# Edit-by-edit notes on a nanobody against a MORN repeat-containing protein

Target, the MORN repeat-containing protein from *Liquorilactobacillus sucicola* (possibly one domain of it): MYDGRVVKNKFDGHGRLQLANHDRYVGHFAKGKFSGQGTFRSHEKWQYSGQFKEGAPDGSGVLTTADHHEYHGVFKKGVLLHAD

Starting nanobody, numbered sequentially along the chain: QVQLVESGGGSVQAGGSLRLSCVASGDIDSIYLMGWFRQAPGKEREGVAALLRDDDTTYYADSVKGRFTVSLDNAKNTVYLQMNSLKPEDTALYYCAAPSSPFTVALRAEFYKYWGQGTQVTVSA

A model of the two together, with the target as the first chain:
Amino acid sequence: MYDGRVVKNKFDGHGRLQLANHDRYVGHFAKGKFSGQGTFRSHEKWQYSGQFKEGAPDGSGVLTTADHHEYHGVFKKGVLLHAD
Amino acid sequence: QVQLVESGGGSVQAGGSLRLSCVASGDIDSIYLMGWFRQAPGKEREGVAALLRDDDTTYYADSVKGRFTVSLDNAKNTVYLQMNSLKPEDTALYYCAAPSSPFTVALRAEFYKYWGQGTQVTVSA
Repeated sequence: MYDGRVVKNKFDGHGRLQLANHDRYVGHFAKGKFSGQGTFRSHEKWQYSGQFKEGAPDGSGVLTTADHHEYHGVFKKGVLLHAD
Repeated sequence: QVQLVESGGGSVQAGGSLRLSCVASGDIDSIYLMGWFRQAPGKEREGVAALLRDDDTTYYADSVKGRFTVSLDNAKNTVYLQMNSLKPEDTALYYCAAPSSPFTVALRAEFYKYWGQGTQVTVSA
């Protein structure tokens, strides 16, 4: 389920997406992909809040695990390699 | 499914070197990150090194920086861990691992789904 603007049949601008497995994203979209600032909440209770590029965490952000530990830093293609 | 197989473990004297290998097979196109972990008796499994397959970005635990080098041979789907200047405290069962989650922290085992059987490294004083 998607709630937000559609441009050329793709999610664009600020929106909210819930996937069939109950993962959720709230934030910016560009060309149908997570982009810019957003928050992804997993049905497995972890979440990421921060910058996205091309559908993945890329830039500054915070990954919070299901046991409530926070990992801050700069992500690249979904991976935090060096925590601040 | 992904299968990981480690090799190259053994016994060496302190100051020595070993090179571990991890061969990946199966649905390997989905693997974007490869990690090395180790577990000594009575201790929790700890991250050692990781490599991002797309651009070979690497990360190392502070305890191994300058001594260990992780590298990748994409043609053989093999990641290596070159371990130099080995110390007795490096003694552990070493595992190769890969995540299934799209978002991870490189050296946190809880984000890794696929694991090898491990290869023993023993460093005597």

Every structure and binding effect below was computed, not measured, so read each outcome as an inference.

## P99V

Pro99 sat in the binder's CDR3. The starting design had no reliably modelled placement on the target, so there were no trustworthy contacts to list for it. P99V was predicted to leave the nanobody a far stronger binder, and it became the working design. Val99 itself made no lasting contact with the target, so the contacts don't explain the gain. One possibility is that swapping proline for a less rigid residue let the loop settle differently.

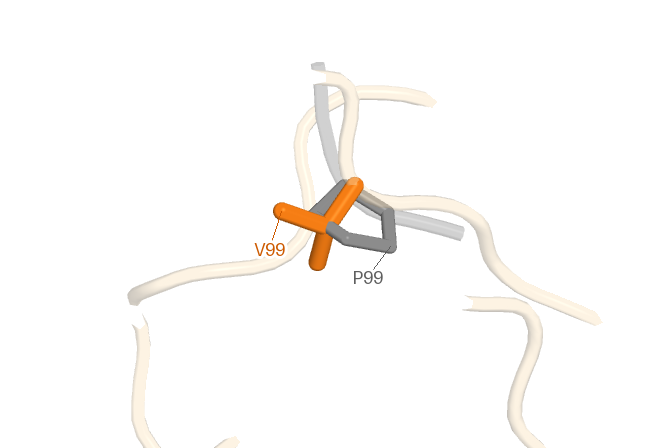
Close-up of P99V, with the old side chain in gray and the new one in orange; target residues would be blue, but none is close enough to be drawn. Only one of the repeated predictions is pictured each time, with dashes for its possible hydrogen bonds; the description keeps to bonds found in a majority of the models.

## S101R + R108E

Both positions are in CDR3. Ser101 had no steady contact with the target, while Arg108 hydrogen-bonded to the target's Tyr71 and packed against it. Together, S101R + R108E in the binder were expected to raise affinity for the target, a plain gain, and both were carried forward. Arg101 now lay against the target's Trp46, and Glu108 kept its packing on Tyr71 but lost the hydrogen bond. Nearby, Pro102 packed on Gly78 and the backbone of Phe103 hydrogen-bonded to Gly78's backbone, though Glu110 ended up near the like-charged Asp67. Arginine's longer side chain probably helped it reach Trp46, but the pair can't be split.

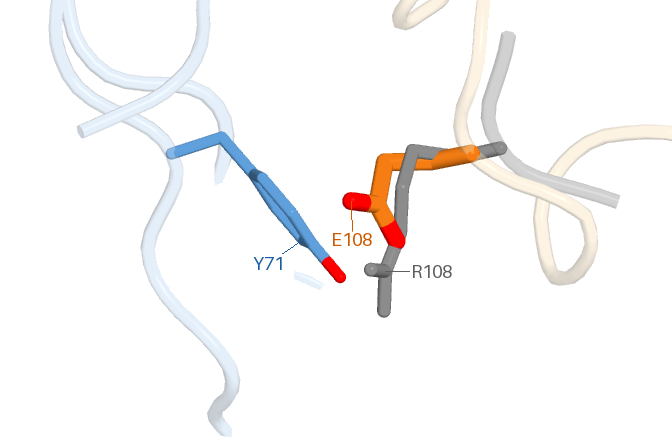
Close-up of R108E beside the target's Tyr71.

## F103K

Phe103, in CDR3, was packed among the target's Phe40, Trp46, Tyr48, Phe52 and Pro57, with its backbone hydrogen-bonded to Gly78. The F103K variant was a drop: it was predicted to bind the target far worse. The model no longer gave a dependable placement, so Lys103 has no contacts worth quoting. The likely reason is that a charged side chain is a poor replacement for an aromatic one among so many greasy neighbors.

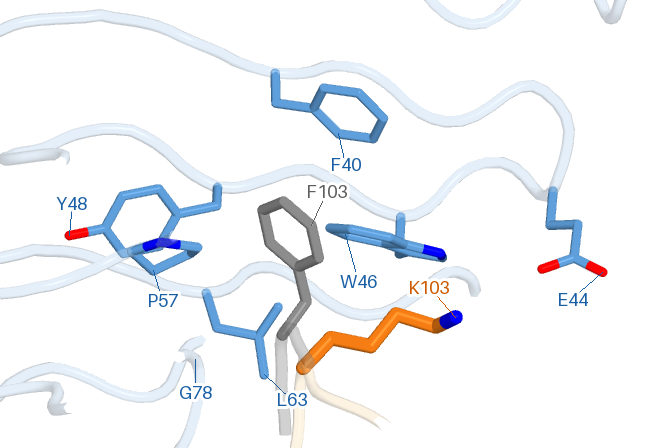
Close-up of F103K, with target residues including Phe40, Trp46, Tyr48 and Pro57.

## Y59F

Tyr59, in CDR2, packed on the target's Val79 and Leu81. Y59F was probably a worse binder, by a plain margin, so the tyrosine stayed. Phe59 packed on the same two residues. What disappeared was elsewhere: the backbone hydrogen bond between the binder's Ala106 and the target's Leu80. The edit removes only a hydroxyl, so losing that polar group may matter, but the contacts at position 59 don't show how.

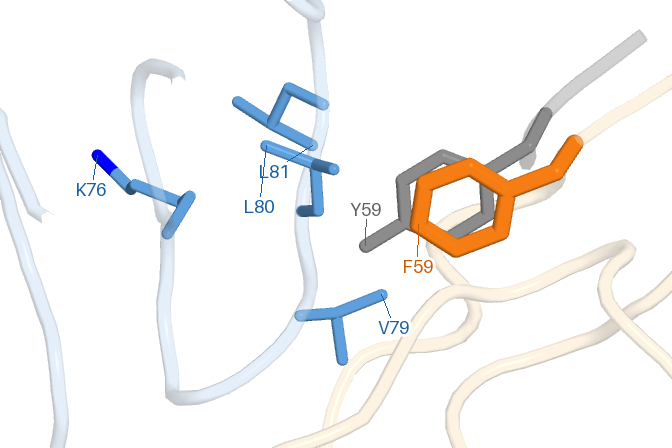
Close-up of Y59F, with the target's Lys76, Val79, Leu80 and Leu81.

## F111Y

Phe111, near the end of CDR3, packed on the target's Leu63, Thr65 and Tyr71. Introduced into the binder, F111Y gave a predicted affinity that was badly compromised, and the working design was left alone. Tyr111 still packed on Leu63 and Tyr71 but no longer on Thr65, and the neighboring Glu110 lost its packing on Tyr71. The added hydroxyl probably sits poorly in a mostly nonpolar spot.

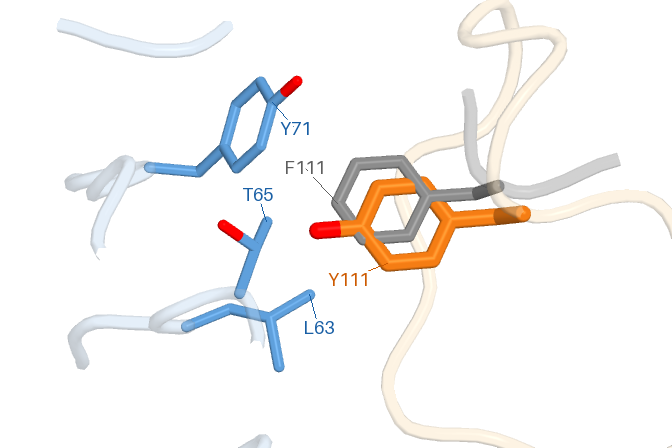
Close-up of F111Y, with the target's Leu63, Thr65 and Tyr71.

## I28T + D29F + D55I + E108D

Ile28 and Asp29, in CDR1, had no steady contact with the target. Asp55, in CDR2, packed on Lys77 and formed a salt bridge with it, and Glu108 packed on Tyr71. This four-edit set was likely, relative to the working design, to be strongly detrimental to binding, and none of it was kept. Thr28 and Phe29 still touched nothing steadily, Ile55 lost Lys77 altogether, and Asp108 only grazed Tyr71. Glu110 also let go of Tyr71. Isoleucine has no charge to pair with a lysine, which may be part of the story, but the edits came as a set.

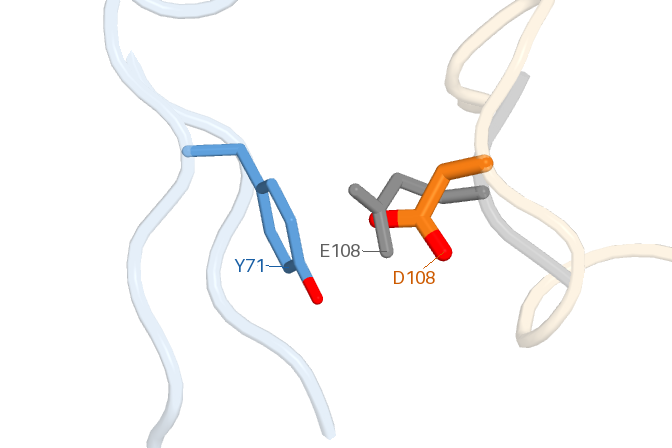
Close-up of E108D beside the target's Tyr71.

## L33R + A106G

Leu33, in CDR1, made only slight contact with the target's Val79. Ala106, in CDR3, had a backbone hydrogen bond with Leu80. L33R + A106G was predicted to leave the nanobody a far weaker binder, and both edits were dropped. No trustworthy placement came out of the model, so there are no new contacts to compare. A charged arginine near a valine is a plausible problem, but glycine's extra flexibility could equally have contributed.

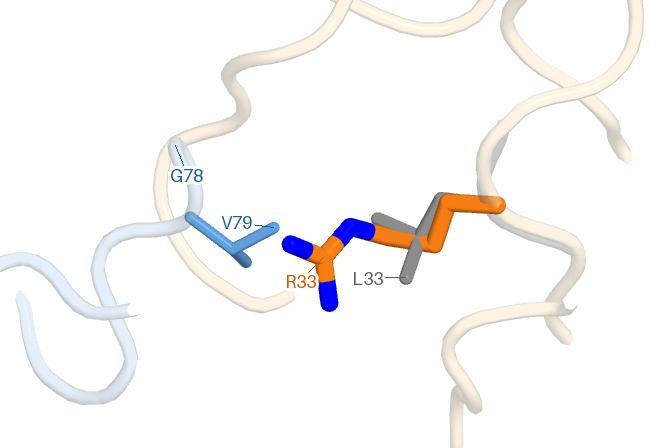
Close-up of L33R, laid onto the earlier design's pose, with the target's Gly78 and Val79.

## P102R + T104V

Both positions are in CDR3. Pro102 packed on the target's Gly78. Thr104 packed on Val79, with backbone hydrogen bonds to Gly78 and Leu80. P102R + T104V in the binder were expected to leave affinity for the target about where it was, so the working design stayed unchanged. Arg102 shifted its packing to Ala56, while Val104 repeated every contact of the threonine. That fits a position 104 held largely through its backbone, which the edit doesn't alter.

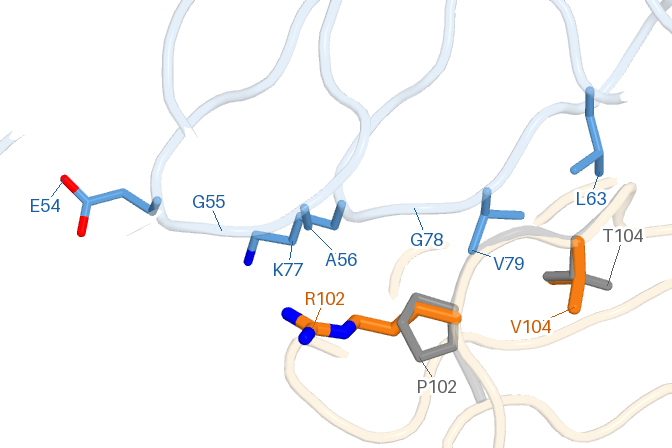
Close-up of P102R and T104V, with target residues including Ala56, Gly78 and Val79.

## Y32Q + Y59W + V105L + F111R

In CDR1, Tyr32's side chain hydrogen-bonded to the backbone of the target's Lys77. Tyr59 packed on Val79 and Leu81, Val105 (CDR3) on Tyr71 and Leu80, and Phe111 on Leu63, Thr65 and Tyr71. This variant was another drop, predicted to bind the target far worse. The complex had no reliable modelled arrangement, so the new contacts are unknown. Putting a charged arginine where Phe111 had nonpolar neighbors is an obvious suspect, but four simultaneous edits don't allow a verdict.

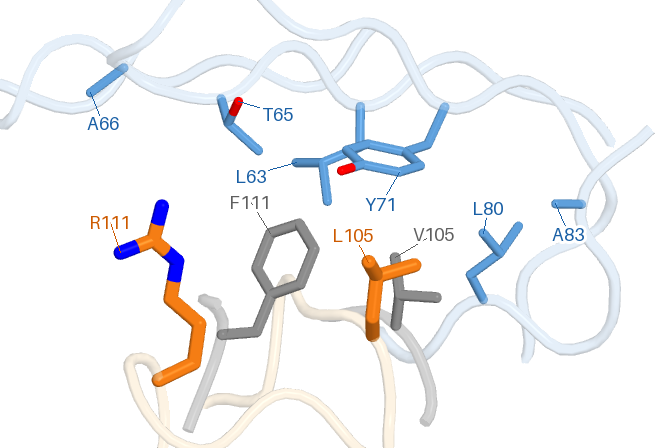
Close-up of V105L and F111R, with target residues including Leu63, Thr65, Tyr71 and Leu80.

## D55V + V99G + V105L + E108P

Asp55 paired with Lys77 through a salt bridge, Val99 touched nothing steadily, Val105 packed on Tyr71 and Leu80, and Glu108 packed on Tyr71. The combination was probably a much worse binder, and the working design held. Again the model offered no placement to trust. Glycine and proline both change how a loop can bend, so a disturbed CDR3 is a fair guess, though D55V also removed a charge facing a lysine.

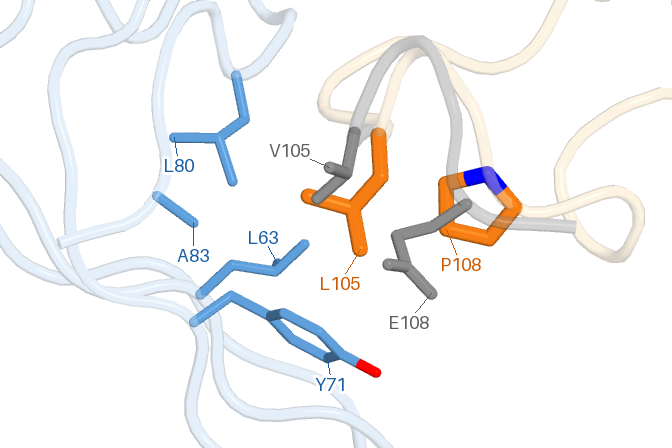
Close-up of V105L and E108P, with target residues including Leu63, Tyr71 and Leu80.

## D56G + Y59S + P102M + T104V

Asp56, in CDR2, had no steady contact with the target. Tyr59 packed on Val79 and Leu81, Pro102 on Gly78, and Thr104 on Val79 alongside its backbone hydrogen bonds. Introduced into the binder, the four edits gave a predicted affinity that was plainly improved, and all four were carried forward. Gly56 still touched nothing. Ser59 hydrogen-bonded through its side chain to Leu81's backbone and packed on Leu81, Met102 covered both Ala56 and Gly78, and Val104 kept the old contacts. Tyr32 and Leu33 now packed on Val79, and Thr57 hydrogen-bonded to Lys76. Methionine's long nonpolar side chain may explain the wider reach at 102, but no single edit can claim the gain.

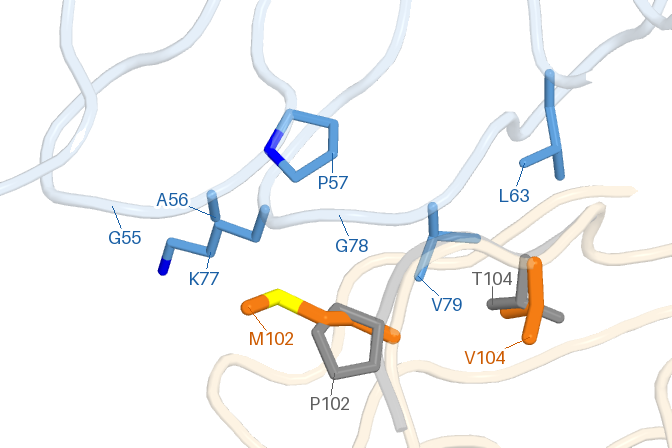
Close-up of P102M and T104V, with target residues including Ala56, Pro57, Gly78 and Val79.

## F111I

Phe111 still packed on the target's Leu63, Thr65 and Tyr71. F111I was likely, relative to the working design, to be detrimental to binding, and the phenylalanine stayed. Ile111 only brushed Leu63 and Thr65 and lost Tyr71, although Glu108 picked up a hydrogen bond to Tyr71. Isoleucine is nonpolar too, so the probable shortfall is its smaller, non-aromatic side chain.

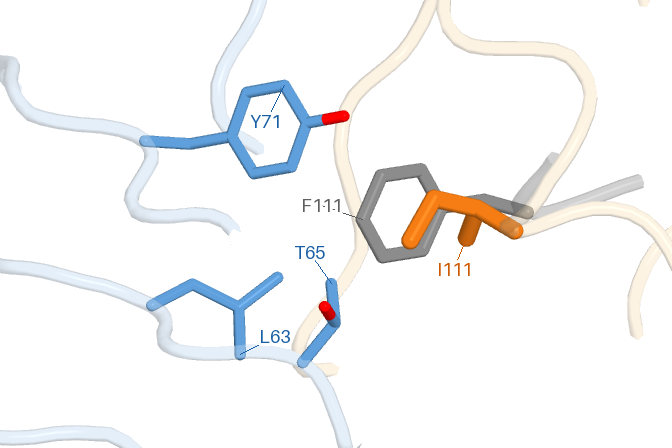
Close-up of F111I, with the target's Leu63, Thr65 and Tyr71.

## D55Y

Asp55 packed on the target's Lys77 and formed a salt bridge with it. D55Y was predicted to leave an equally good binder, near enough, and the working design kept its aspartate. Tyr55 still packed on Lys77 without the salt bridge, and Asp54's salt bridge to the same lysine went too. Meanwhile Leu52 moved from Lys77 to Val79, and Met102 gained packing on Pro57. A large aromatic surface against the lysine may have offset the lost charge pairing.

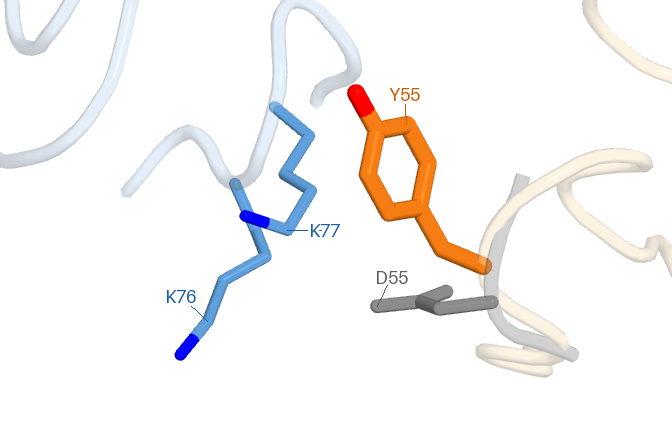
Close-up of D55Y, with the target's Lys76 and Lys77.

## F103L

Phe103 still filled the space among Phe40, Trp46, Tyr48, Phe52 and Pro57. F103L in the binder was expected to lower affinity for the target by a large margin, and it was dropped. Leu103 kept Trp46, Tyr48, Pro57 and the backbone hydrogen bond to Gly78, but lost Phe40 and Phe52. Arg101 also came away from Trp46. Leucine is greasy but smaller and not aromatic, which probably left this cluster underfilled.

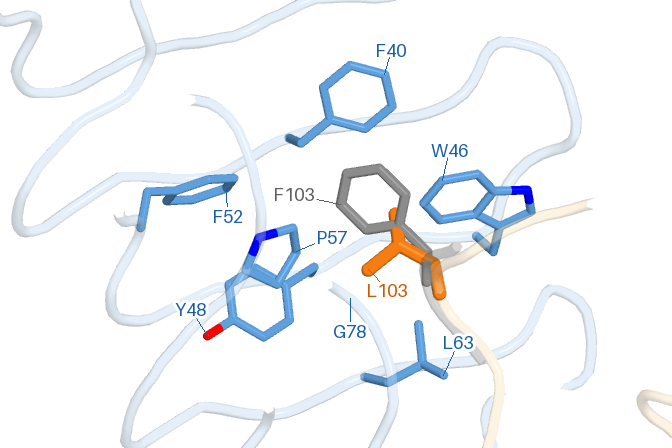
Close-up of F103L, with target residues including Phe40, Trp46, Tyr48, Phe52 and Pro57.

## Y32L + L52T + D55L + F111L

Tyr32 hydrogen-bonded to Lys77's backbone and packed on Val79. Leu52 (CDR2) packed on Lys77, Asp55 packed on and salt-bridged the same lysine, and Phe111 packed on Leu63, Thr65 and Tyr71. This variant was a clear drop, predicted to bind far worse. Leu32 lost steady contact, and Thr52, Leu55 and Leu111 made only glancing ones. Polar, charged and aromatic groups all went at once, so the blame can't be divided.

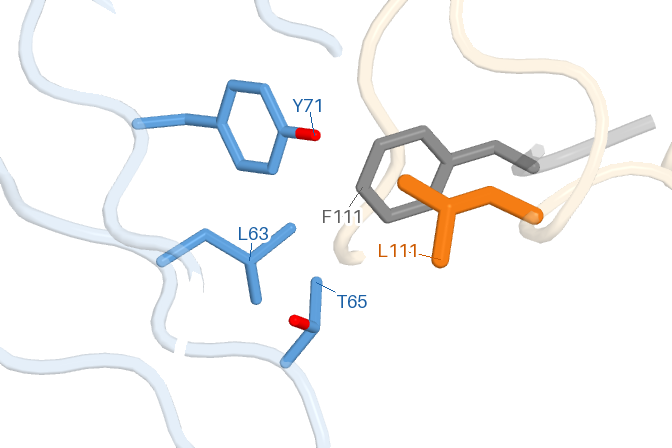
Close-up of F111L, with the target's Leu63, Thr65 and Tyr71.

## Y32Q + V104M + E108V + E110R

Tyr32 and Val104 had the contacts already described, and Glu108 packed on Tyr71. Glu110 hydrogen-bonded to and packed on Tyr71, but sat near the like-charged Asp67. The set was probably a worse binder, by a plain margin, and nothing was kept. Gln32 held its hydrogen bond but not Val79, Met104 and Val108 matched the old contacts, and Arg110 formed a salt bridge with Asp67 while giving up Tyr71. Opposite charges explain the new bridge, which evidently didn't make up for the set's other effects.

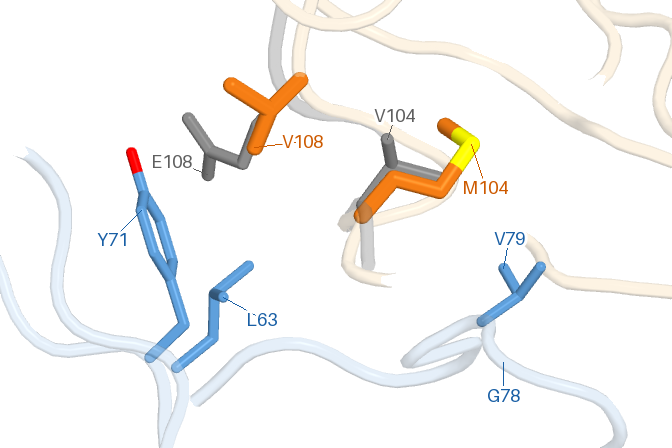
Close-up of V104M and E108V, with the target's Leu63, Tyr71, Gly78 and Val79.

## V104M + A106K

Val104 packed on Val79 with backbone hydrogen bonds to Gly78 and Leu80. Ala106 had its own backbone hydrogen bond to Leu80 and packed on Leu81. Introduced together, the edits gave a predicted affinity that was severely compromised, and the working design stood. The model lost any convincing placement. Met104 had kept its contacts in the previous variant, so the long, charged lysine beside Leu81 is the likelier culprit, though that remains unproven.

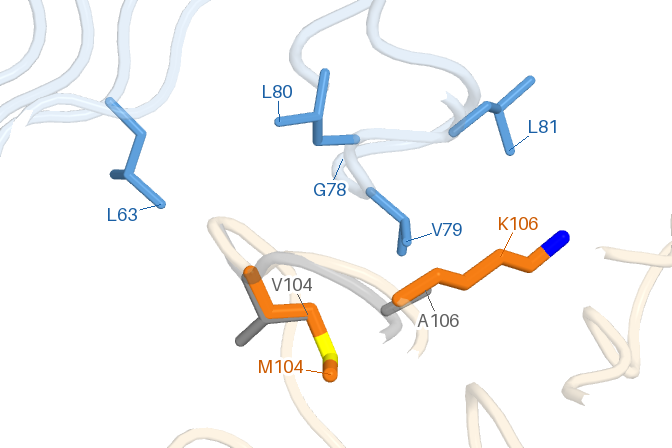
Close-up of V104M and A106K, with target residues including Val79, Leu80 and Leu81.

## D54E + S59Y

Asp54, in CDR2, formed a salt bridge with Lys77. Ser59 hydrogen-bonded to Leu81's backbone and packed on Leu81. D54E + S59Y was likely, relative to the working design, to be roughly neutral for binding, so neither edit was adopted. Glu54 lost its steady contact, while Tyr59 packed on Val79 and Leu81 without the hydrogen bond. The larger aromatic surface at 59 may have balanced the lost polar contacts.

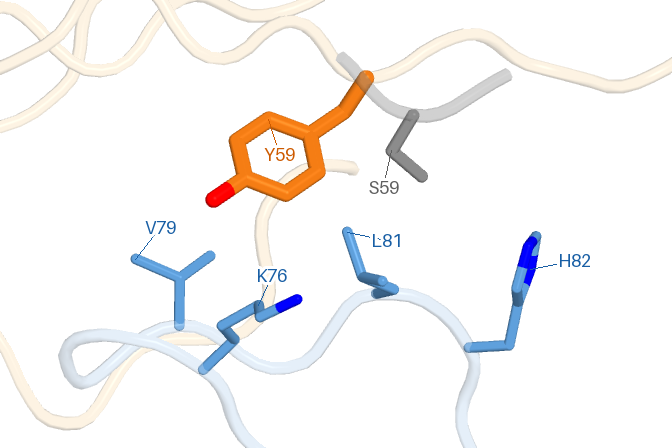
Close-up of S59Y, with the target's Lys76, Val79, Leu81 and His82.

## The design left standing

The best predicted binder was the working design set by D56G + Y59S + P102M + T104V, which also carried P99V and S101R + R108E. It was predicted to be far better than the start: QVQLVESGGGSVQAGGSLRLSCVASGDIDSIYLMGWFRQAPGKEREGVAALLRDDGTTSYADSVKGRFTVSLDNAKNTVYLQMNSLKPEDTALYYCAAVSRMFVVALEAEFYKYWGQGTQVTVSA

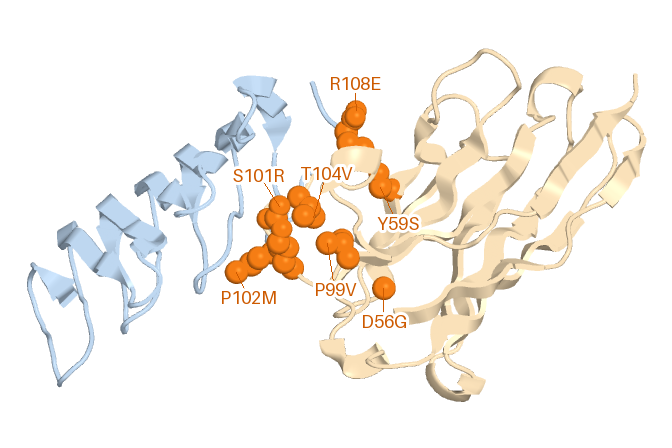
The whole final complex, target in pale blue and binder in pale orange, with side chains that differ from the start shown as orange spheres.

## What this target wants from a binder

The predictions favor a CDR3 with two aromatic anchors. Position 103 wants phenylalanine among Phe40, Trp46, Tyr48, Phe52 and Pro57; lysine and leucine each failed there alone. Position 111 wants phenylalanine against Leu63, Thr65 and Tyr71; an added hydroxyl or a smaller isoleucine each hurt alone.

Between them, 104 seems to need its backbone contacts more than a particular side chain, since threonine, valine and methionine all made the same ones. Small, nonpolar alanine looks safest at 106, though glycine and lysine were tried only in company. Position 102 tolerated several side chains, with methionine in the best design.

Around Lys76 and Lys77, acidic or polar CDR2 side chains suit the positive charge, but the salt bridges look helpful rather than essential: tyrosine at 55 cost little. At 59, serine or tyrosine served better than phenylalanine. Tyr32 looks worth keeping, on weaker evidence, because it was only ever changed within sets.

Avoid placing charge in the greasy patches or trimming the two phenylalanines, and be wary of swapping several contact residues at once.